# Editing a nanobody against small nuclear ribonucleoprotein G

The target is small nuclear ribonucleoprotein G from Conoidasida, possibly one domain of it: MPSVIGKAGPPADLRRFMEKRLDVHLSGGRRVVGVMRGYDTFMNVVLDNALELRGRPGSKQVERNELGMVVIRGNSILDWECLDKVRP

The starting nanobody, numbered sequentially along its chain, is: QVQLVESGGGLVQPGGSLRLSCAASGFTLSTAFMGWFRQDPGKEREFVAALDGVGGTTAYADSVKGRFTISRDNAKNTLYLQMNNPKPEDTAVYYCARQDGEVYIVKAEDFDYWGQGTQVTVSS

The two are predicted to dock like this:
Amino acid sequence: MPSVIGKAGPPADLRRFMEKRLDVHLSGGRRVVGVMRGYDTFMNVVLDNALELRGRPGSKQVERNELGMVVIRGNSILDWECLDKVRP
Amino acid sequence: QVQLVESGGGLVQPGGSLRLSCAASGFTLSTAFMGWFRQDPGKEREFVAALDGVGGTTAYADSVKGRFTISRDNAKNTLYLQMNNPKPEDTAVYYCARQDGEVYIVKAEDFDYWGQGTQVTVSS
Repeated sequence: MPSVIGKAGPPADLRRFMEKRLDVHLSGGRRVVGVMRGYDTFMNVVLDNALELRGRPGSKQVERNELGMVVIRGNSILDWECLDKVRP
Repeated sequence: QVQLVESGGGLVQPGGSLRLSCAASGFTLSTAFMGWFRQDPGKEREFVAALDGVGGTTAYADSVKGRFTISRDNAKNTLYLQMNNPKPEDTAVYYCARQDGEVYIVKAEDFDYWGQGTQVTVSS
């Protein structure tokens, strides 16, 4: 809960999350987890080794789909969380 | 009606260069997620490069990084692939493609619109 969490909008320092695993929460309840390989000032991000996580609200089962490399438009990102340790 | 027409293919020597073009009609290229793919006979289409029209984010297959560059000319509604230092392994039919949606997966099965392709042959 209280960890490194990014919000929607232009990020100030995505550099510190390069090569780190991100859990990206998208509109429509979609989640994509992958290693950040690139980004721009509009918070568009390139994730590699990406997995899409799908599950109905309240479901114990979460479907995992391997996506490979993906590009996510920043305006589709609601929030995100870094799953690896990052220096303050 | 969405149409994608590739051109600029042909014979090129190793170490040379070639620029492929993809003329788009029926939509505005600058808002679309576009890609280049290539295909050897009897194989599946292989991802080469992609460009997100919003913000200009690019992605490249490892096999072409540093040699190929994807770009566009919005005034001409045309997508390009600049092929520098081509190798015989780059010989293939090259396809331009568009993907709809919000999360863009660089796999052929996720692209919705395709051109007819243009042959590139790199002499050995």

All structures and binding effects here are model predictions, and experiments might show something different.

## D52S

Problem: Binder Asp52, in CDR2, lies against target Arg73 and forms a salt bridge with it. What does serine do here?

Solution: Predicted affinity is essentially unchanged, and the starting design remains the reference, the best so far and the base for each mutant. Ser52 only grazes target Asn44, while binder Thr31, Val54 and Tyr104 each lose a contact with Arg73. The salt bridge appears dispensable.

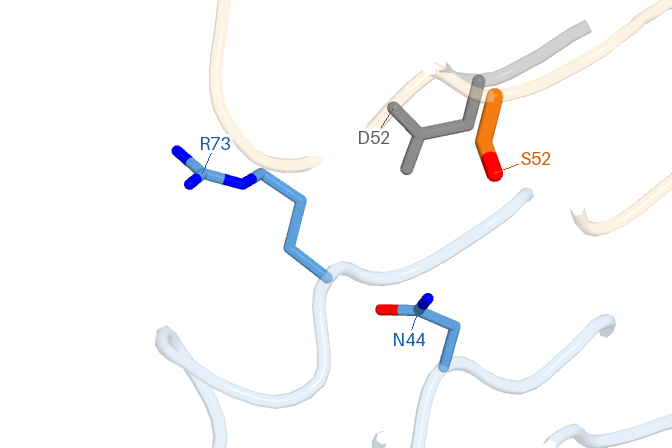
D52S near target Asn44 and Arg73, with the old side chain gray, the new one orange and target residues blue. Only one of the repeated predictions is pictured each time, with dashes for its possible hydrogen bonds; only those that persist from model to model count as bonds in the text.

## E102H

Problem: Binder Glu102, in CDR3, lightly brushes target Ser27, Val71, Ile72, Arg73 and Ser76. How does histidine compare?

Solution: The mutant is inferior by the score and has no reliable pose. Losing a negative charge near Arg73 may be responsible.

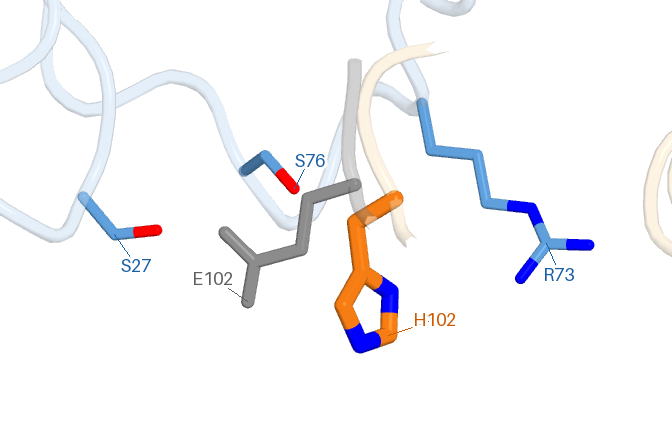
E102H with target Ser27, Arg73 and Ser76.

## F33H

Problem: Binder Phe33, in CDR1, rests on target Val71. What happens with a histidine ring?

Solution: Predicted affinity decreases. The binding geometry is uncertain, but a smaller, polar ring plausibly suits the nonpolar valine less well.

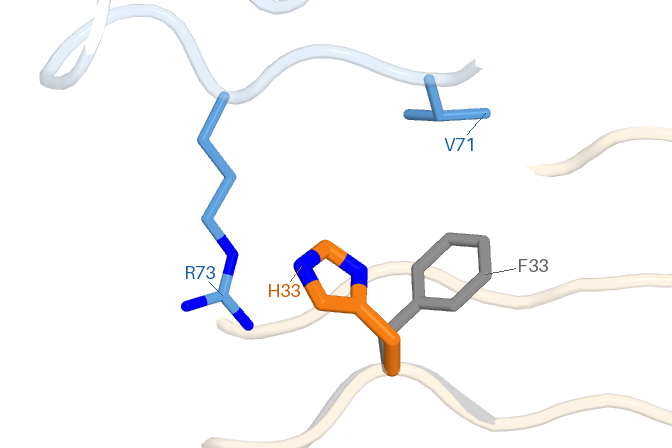
F33H laid onto the reference's pose, with target Val71 and Arg73.

## V106R

Problem: Binder Val106, in CDR3, sits against target Met69, and their backbones share a hydrogen bond. How does arginine fare?

Solution: It is inferior by the score, and the complex cannot be modelled confidently. A long, charged side chain probably matches methionine poorly.

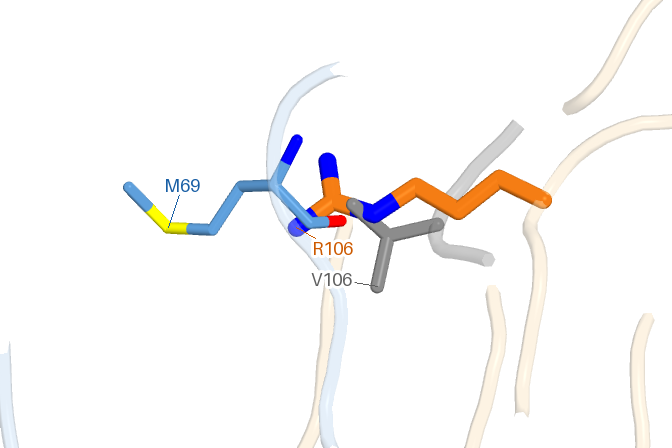
V106R with target Met69.

## V103I

Problem: Binder Val103, in CDR3, contacts target Leu26 and Arg30. What does isoleucine's extra carbon do?

Solution: Predicted affinity stays about level, so valine is retained. Ile103 keeps both contacts and reaches target Val70, suggesting that there is room here but little reward for filling it.

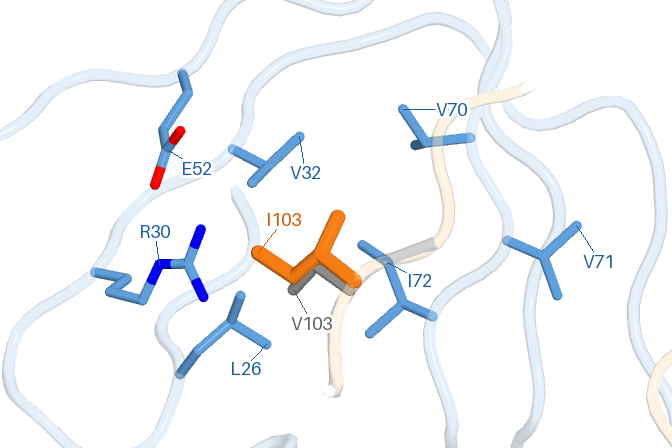
V103I with target residues including Leu26, Arg30 and Val70.

## Y104F

Problem: Binder Tyr104, in CDR3, pairs its backbone with target Val71, lies against Val71 and Arg73, and hydrogen-bonds to Arg73. What follows from removing its hydroxyl?

Solution: Predicted affinity increases greatly, and this mutant becomes the reference. Phe104 keeps the backbone pairing and the packing but loses the bond to Arg73. The contacts alone do not explain the gain; perhaps stripping water from the hydroxyl costs more than its bond repays.

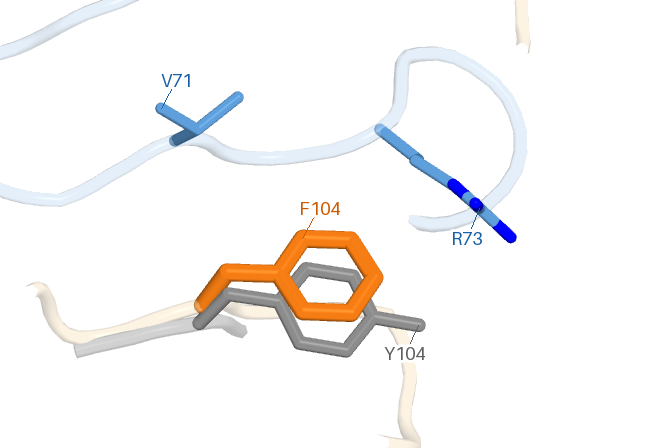
Y104F with target Val71 and Arg73.

## D52W

Problem: With Phe104 in place, binder Asp52 still forms its salt bridge with target Arg73. What if it becomes tryptophan?

Solution: The mutant is far inferior by the score, and no trustworthy pose emerges. The double ring may be too bulky for the site.

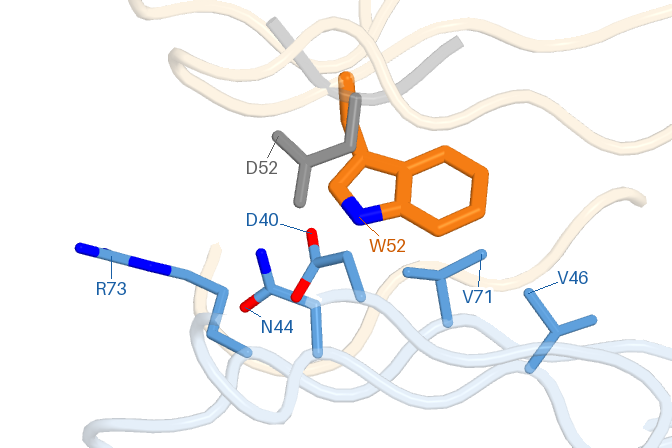
D52W with target Asp40, Asn44, Val46, Val71 and Arg73.

## F33L

Problem: Binder Phe33 meets target Val71 with an aromatic side chain. How does aliphatic leucine compare?

Solution: Predicted affinity decreases sharply. The new contacts cannot be placed reliably, but hydrophobicity alone seems insufficient at this position.

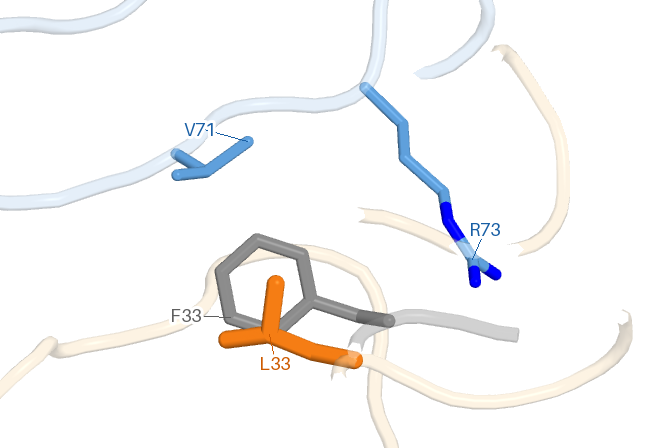
F33L with target Val71 and Arg73.

## D52L

Problem: Binder Asp52 pairs its charge with target Arg73. What happens with leucine, similarly branched but nonpolar?

Solution: Predicted affinity increases, making Y104F/D52L the reference. Leu52 settles against target Asn44 and Val71. Binder Gly101 gains a backbone hydrogen bond to Arg73 and binder Val103 reaches target Val70, while binder Lys107 loses its packing with target Leu67. Covering the surface around Val71 seems worth more than the salt bridge.

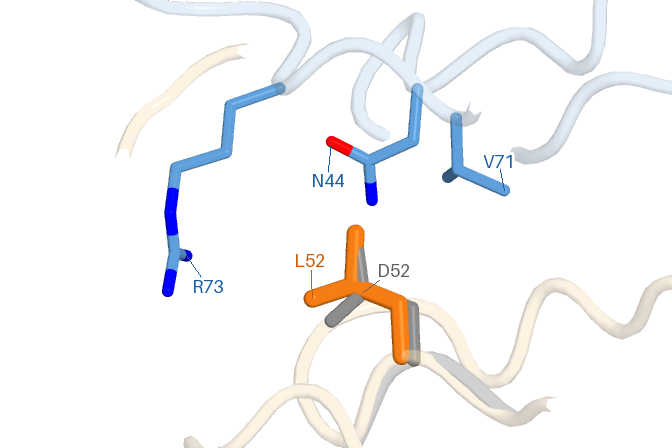
D52L with target Asn44, Val71 and Arg73.

## L52N

Problem: Binder Leu52 now lies against target Asn44 and Val71. How does asparagine, polar and of similar shape, fare?

Solution: By the score it is far inferior. Asn52 makes only glancing contact with those residues, and the contacts just gained by binder Gly101 and Val103 disappear. This points to nonpolar packing, beyond mere removal of charge, as leucine's advantage.

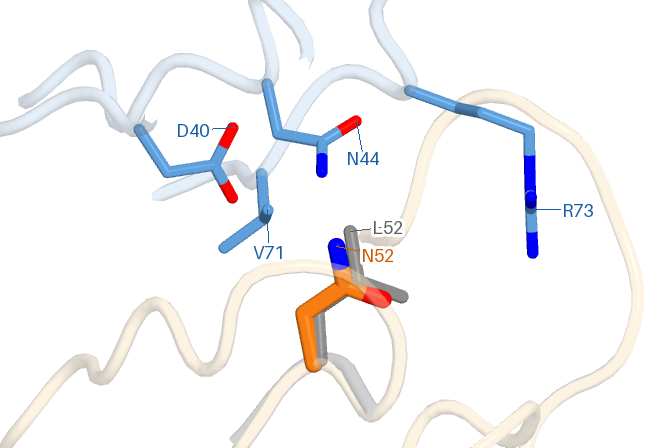
L52N with target Asp40, Asn44, Val71 and Arg73.

## V103D

Problem: In the reference, binder Val103 touches target Arg30, Val70 and Ile72. What does aspartate do among them?

Solution: A large decrease in predicted affinity follows, with no dependable pose. Burying a charge beside two hydrophobic residues probably outweighs any attraction to Arg30.

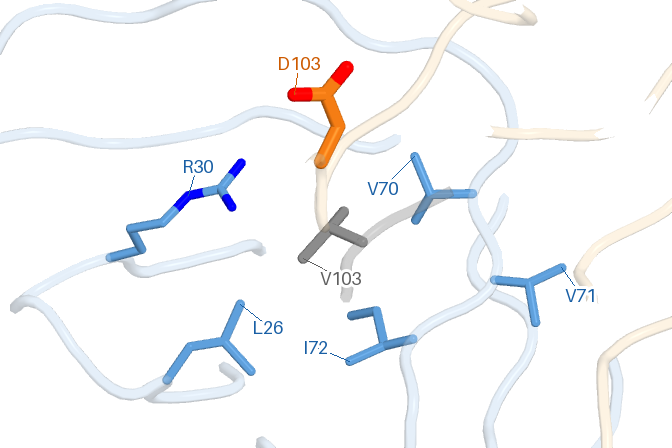
V103D laid onto the reference's pose, with target residues including Arg30, Val70 and Ile72.

## E102P

Problem: Binder Glu102 now shares a backbone hydrogen bond with target Arg73 and rests on target Ser76. What is proline's effect?

Solution: Predicted affinity decreases steeply, and the binder's placement is uncertain. Proline has no amide hydrogen and restricts the backbone, so it may disrupt the pairing as well as removing the charge.

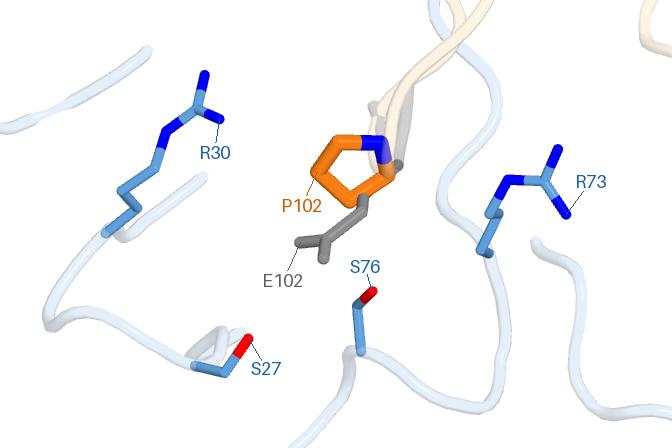
E102P with target Ser27, Arg30, Arg73 and Ser76.

## T57V

Problem: Binder Thr57, in CDR2, hydrogen-bonds to target Asp40. What if valine puts a methyl in place of its hydroxyl?

Solution: The mutant is superior by the score, and Y104F/D52L/T57V becomes the reference. Val57 nestles against target Tyr39, Asp40, Asn44 and Val46, with a backbone hydrogen bond to Asp40. Binder Glu102 gains packing with target Arg73, while binder Val103 loses it with target Val70. Valine's broader contact is the likely benefit.

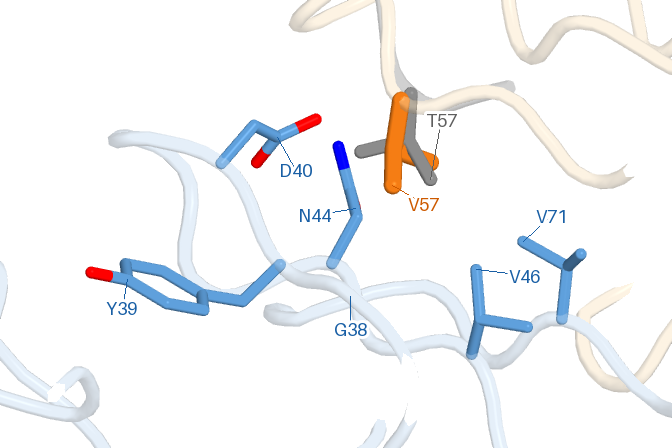
T57V with target residues including Tyr39, Asp40, Asn44 and Val46.

## F33M

Problem: Binder Phe33 still rests on target Val71. How does flexible methionine compare?

Solution: Predicted affinity decreases. Met33 also reaches Val71, but binder Glu102 no longer lies against target Arg73. A flexible chain may support the neighboring loops less well than a rigid ring.

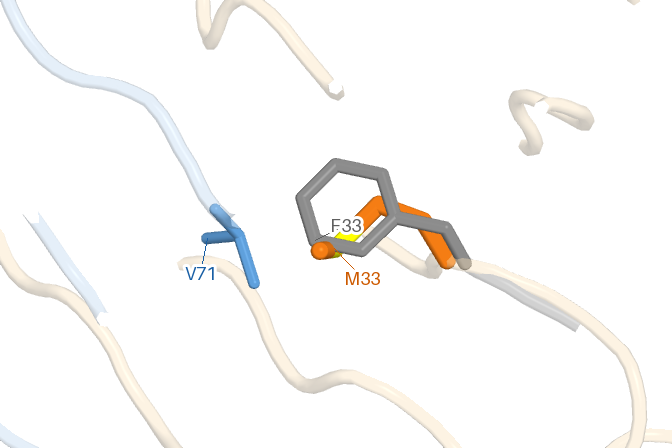
F33M with target Val71.

## G101E

Problem: Binder Gly101, in CDR3, makes a backbone hydrogen bond to target Arg73. What does glutamate do beside that positive charge?

Solution: This mutant is far inferior by the score. Glu101 scarcely touches Arg73, the hydrogen bond is gone, and binder Glu102 loses its packing there. The loop may need a shape that glycine adopts more easily.

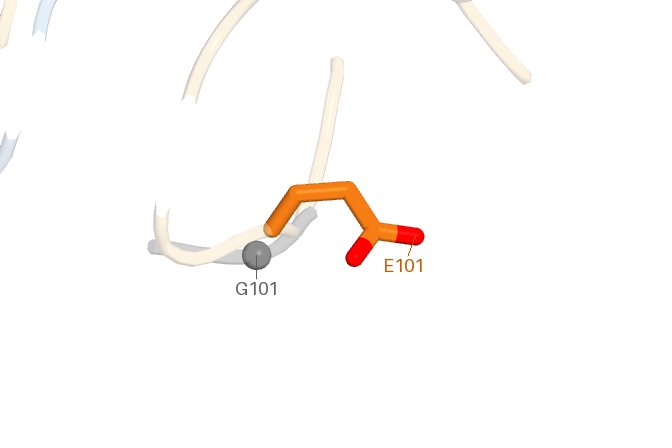
G101E, with no target residue near enough to be drawn.

## F33V

Problem: Binder Phe33 extends to target Val71. What happens with the much shorter valine?

Solution: Predicted affinity decreases greatly. Val33 has no consistent target contact, binder Val54 loses its backbone bond to target Asn44, and binder Glu102 loses its packing and salt bridge with target Arg73. Binder Ala59, Asp100 and Glu102 gain contacts with target Met69, Arg73 and Ser76, respectively, which suggests a rearrangement that fails to compensate.

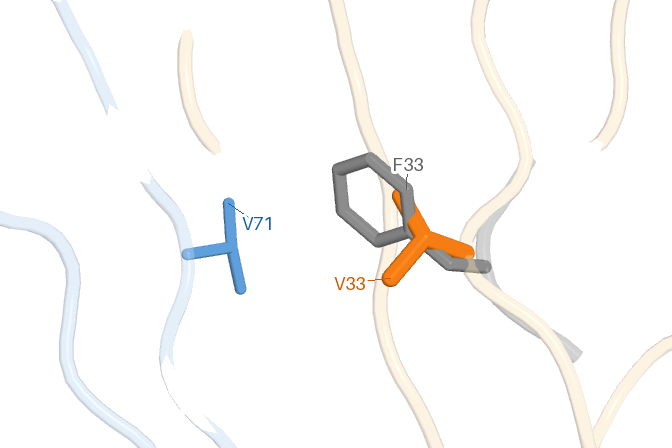
F33V with target Val71.

## F33I

Problem: Isoleucine is one carbon larger than valine. How does it fare replacing binder Phe33 against target Val71?

Solution: It too is far inferior by the score. Ile33 touches Val71 and binder Phe47 gains contact with target Met69, but binder Glu102 loses its packing with target Arg73. The flat phenyl shape seems to matter beyond simply reaching Val71.

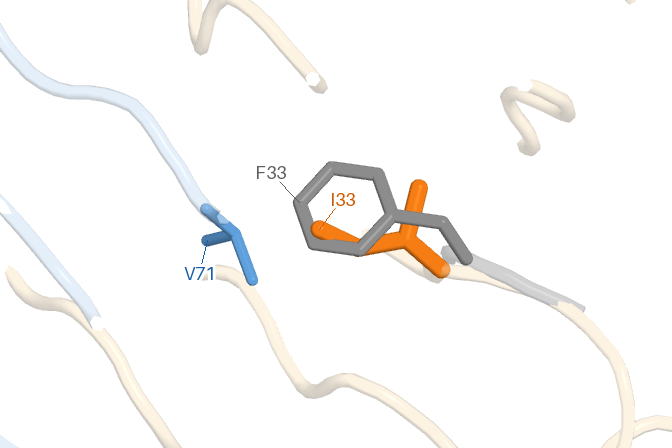
F33I with target Val71.

## L52I

Problem: Binder Leu52 now contacts target Asn44, Val71 and Arg73. What does its isomer, isoleucine, do?

Solution: Predicted affinity decreases sharply. Ile52 keeps all three contacts and binder Val57 adds target Gly38, while binder Glu102 loses its packing with Arg73. These small changes hardly explain so large a drop; branching nearer the backbone may strain the fit.

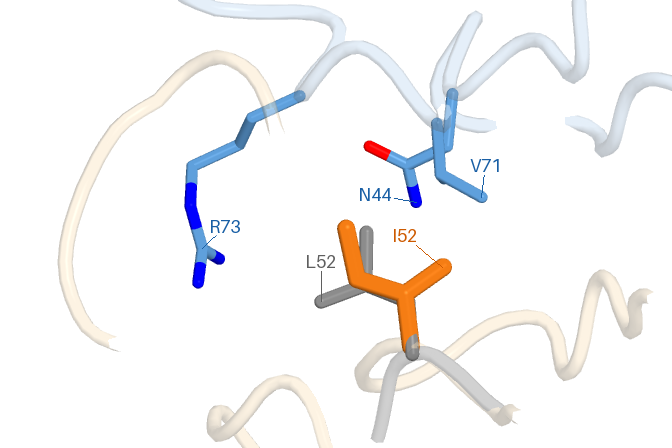
L52I with target Asn44, Val71 and Arg73.

## What this target wants from a binder

The best design, Y104F/D52L/T57V, is far superior to the start by the score, and its interface is confidently predicted.

Its sequence is: QVQLVESGGGLVQPGGSLRLSCAASGFTLSTAFMGWFRQDPGKEREFVAALLGVGGVTAYADSVKGRFTISRDNAKNTLYLQMNNPKPEDTAVYYCARQDGEVFIVKAEDFDYWGQGTQVTVSS

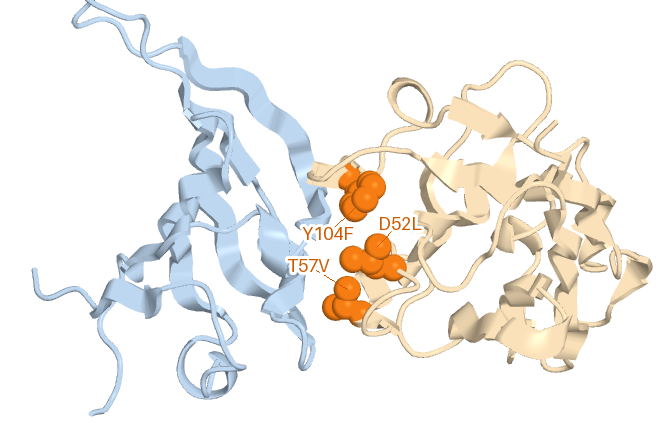
The final complex, with the target pale blue, the binder pale orange and the changed side chains as orange spheres.

The predictions favor a CDR3 that runs along the target's strand, with binder Glu102, Phe104 and Val106 pairing backbone to backbone with target Arg73, Val71 and Met69. Within that binder loop they favor glycine at 101 and glutamate at 102 to engage Arg73, valine or isoleucine at 103, phenylalanine over tyrosine at 104, and valine at 106. Binder Ile105, never varied, covers target Leu67 and Val70.

In the other binder loops, the predictions favor nonpolar side chains of particular shapes: Phe33 and Leu52 against target Val71, and Val57 against target Tyr39, Asp40, Asn44 and Val46.

They disfavor replacing the phenyl ring at binder position 33, exchanging Leu52 for something polar, bulky or differently branched, and putting histidine or proline at 102. The charges tried at 101, 103 and 106 all lower predicted affinity, even where an oppositely charged target residue lies close by.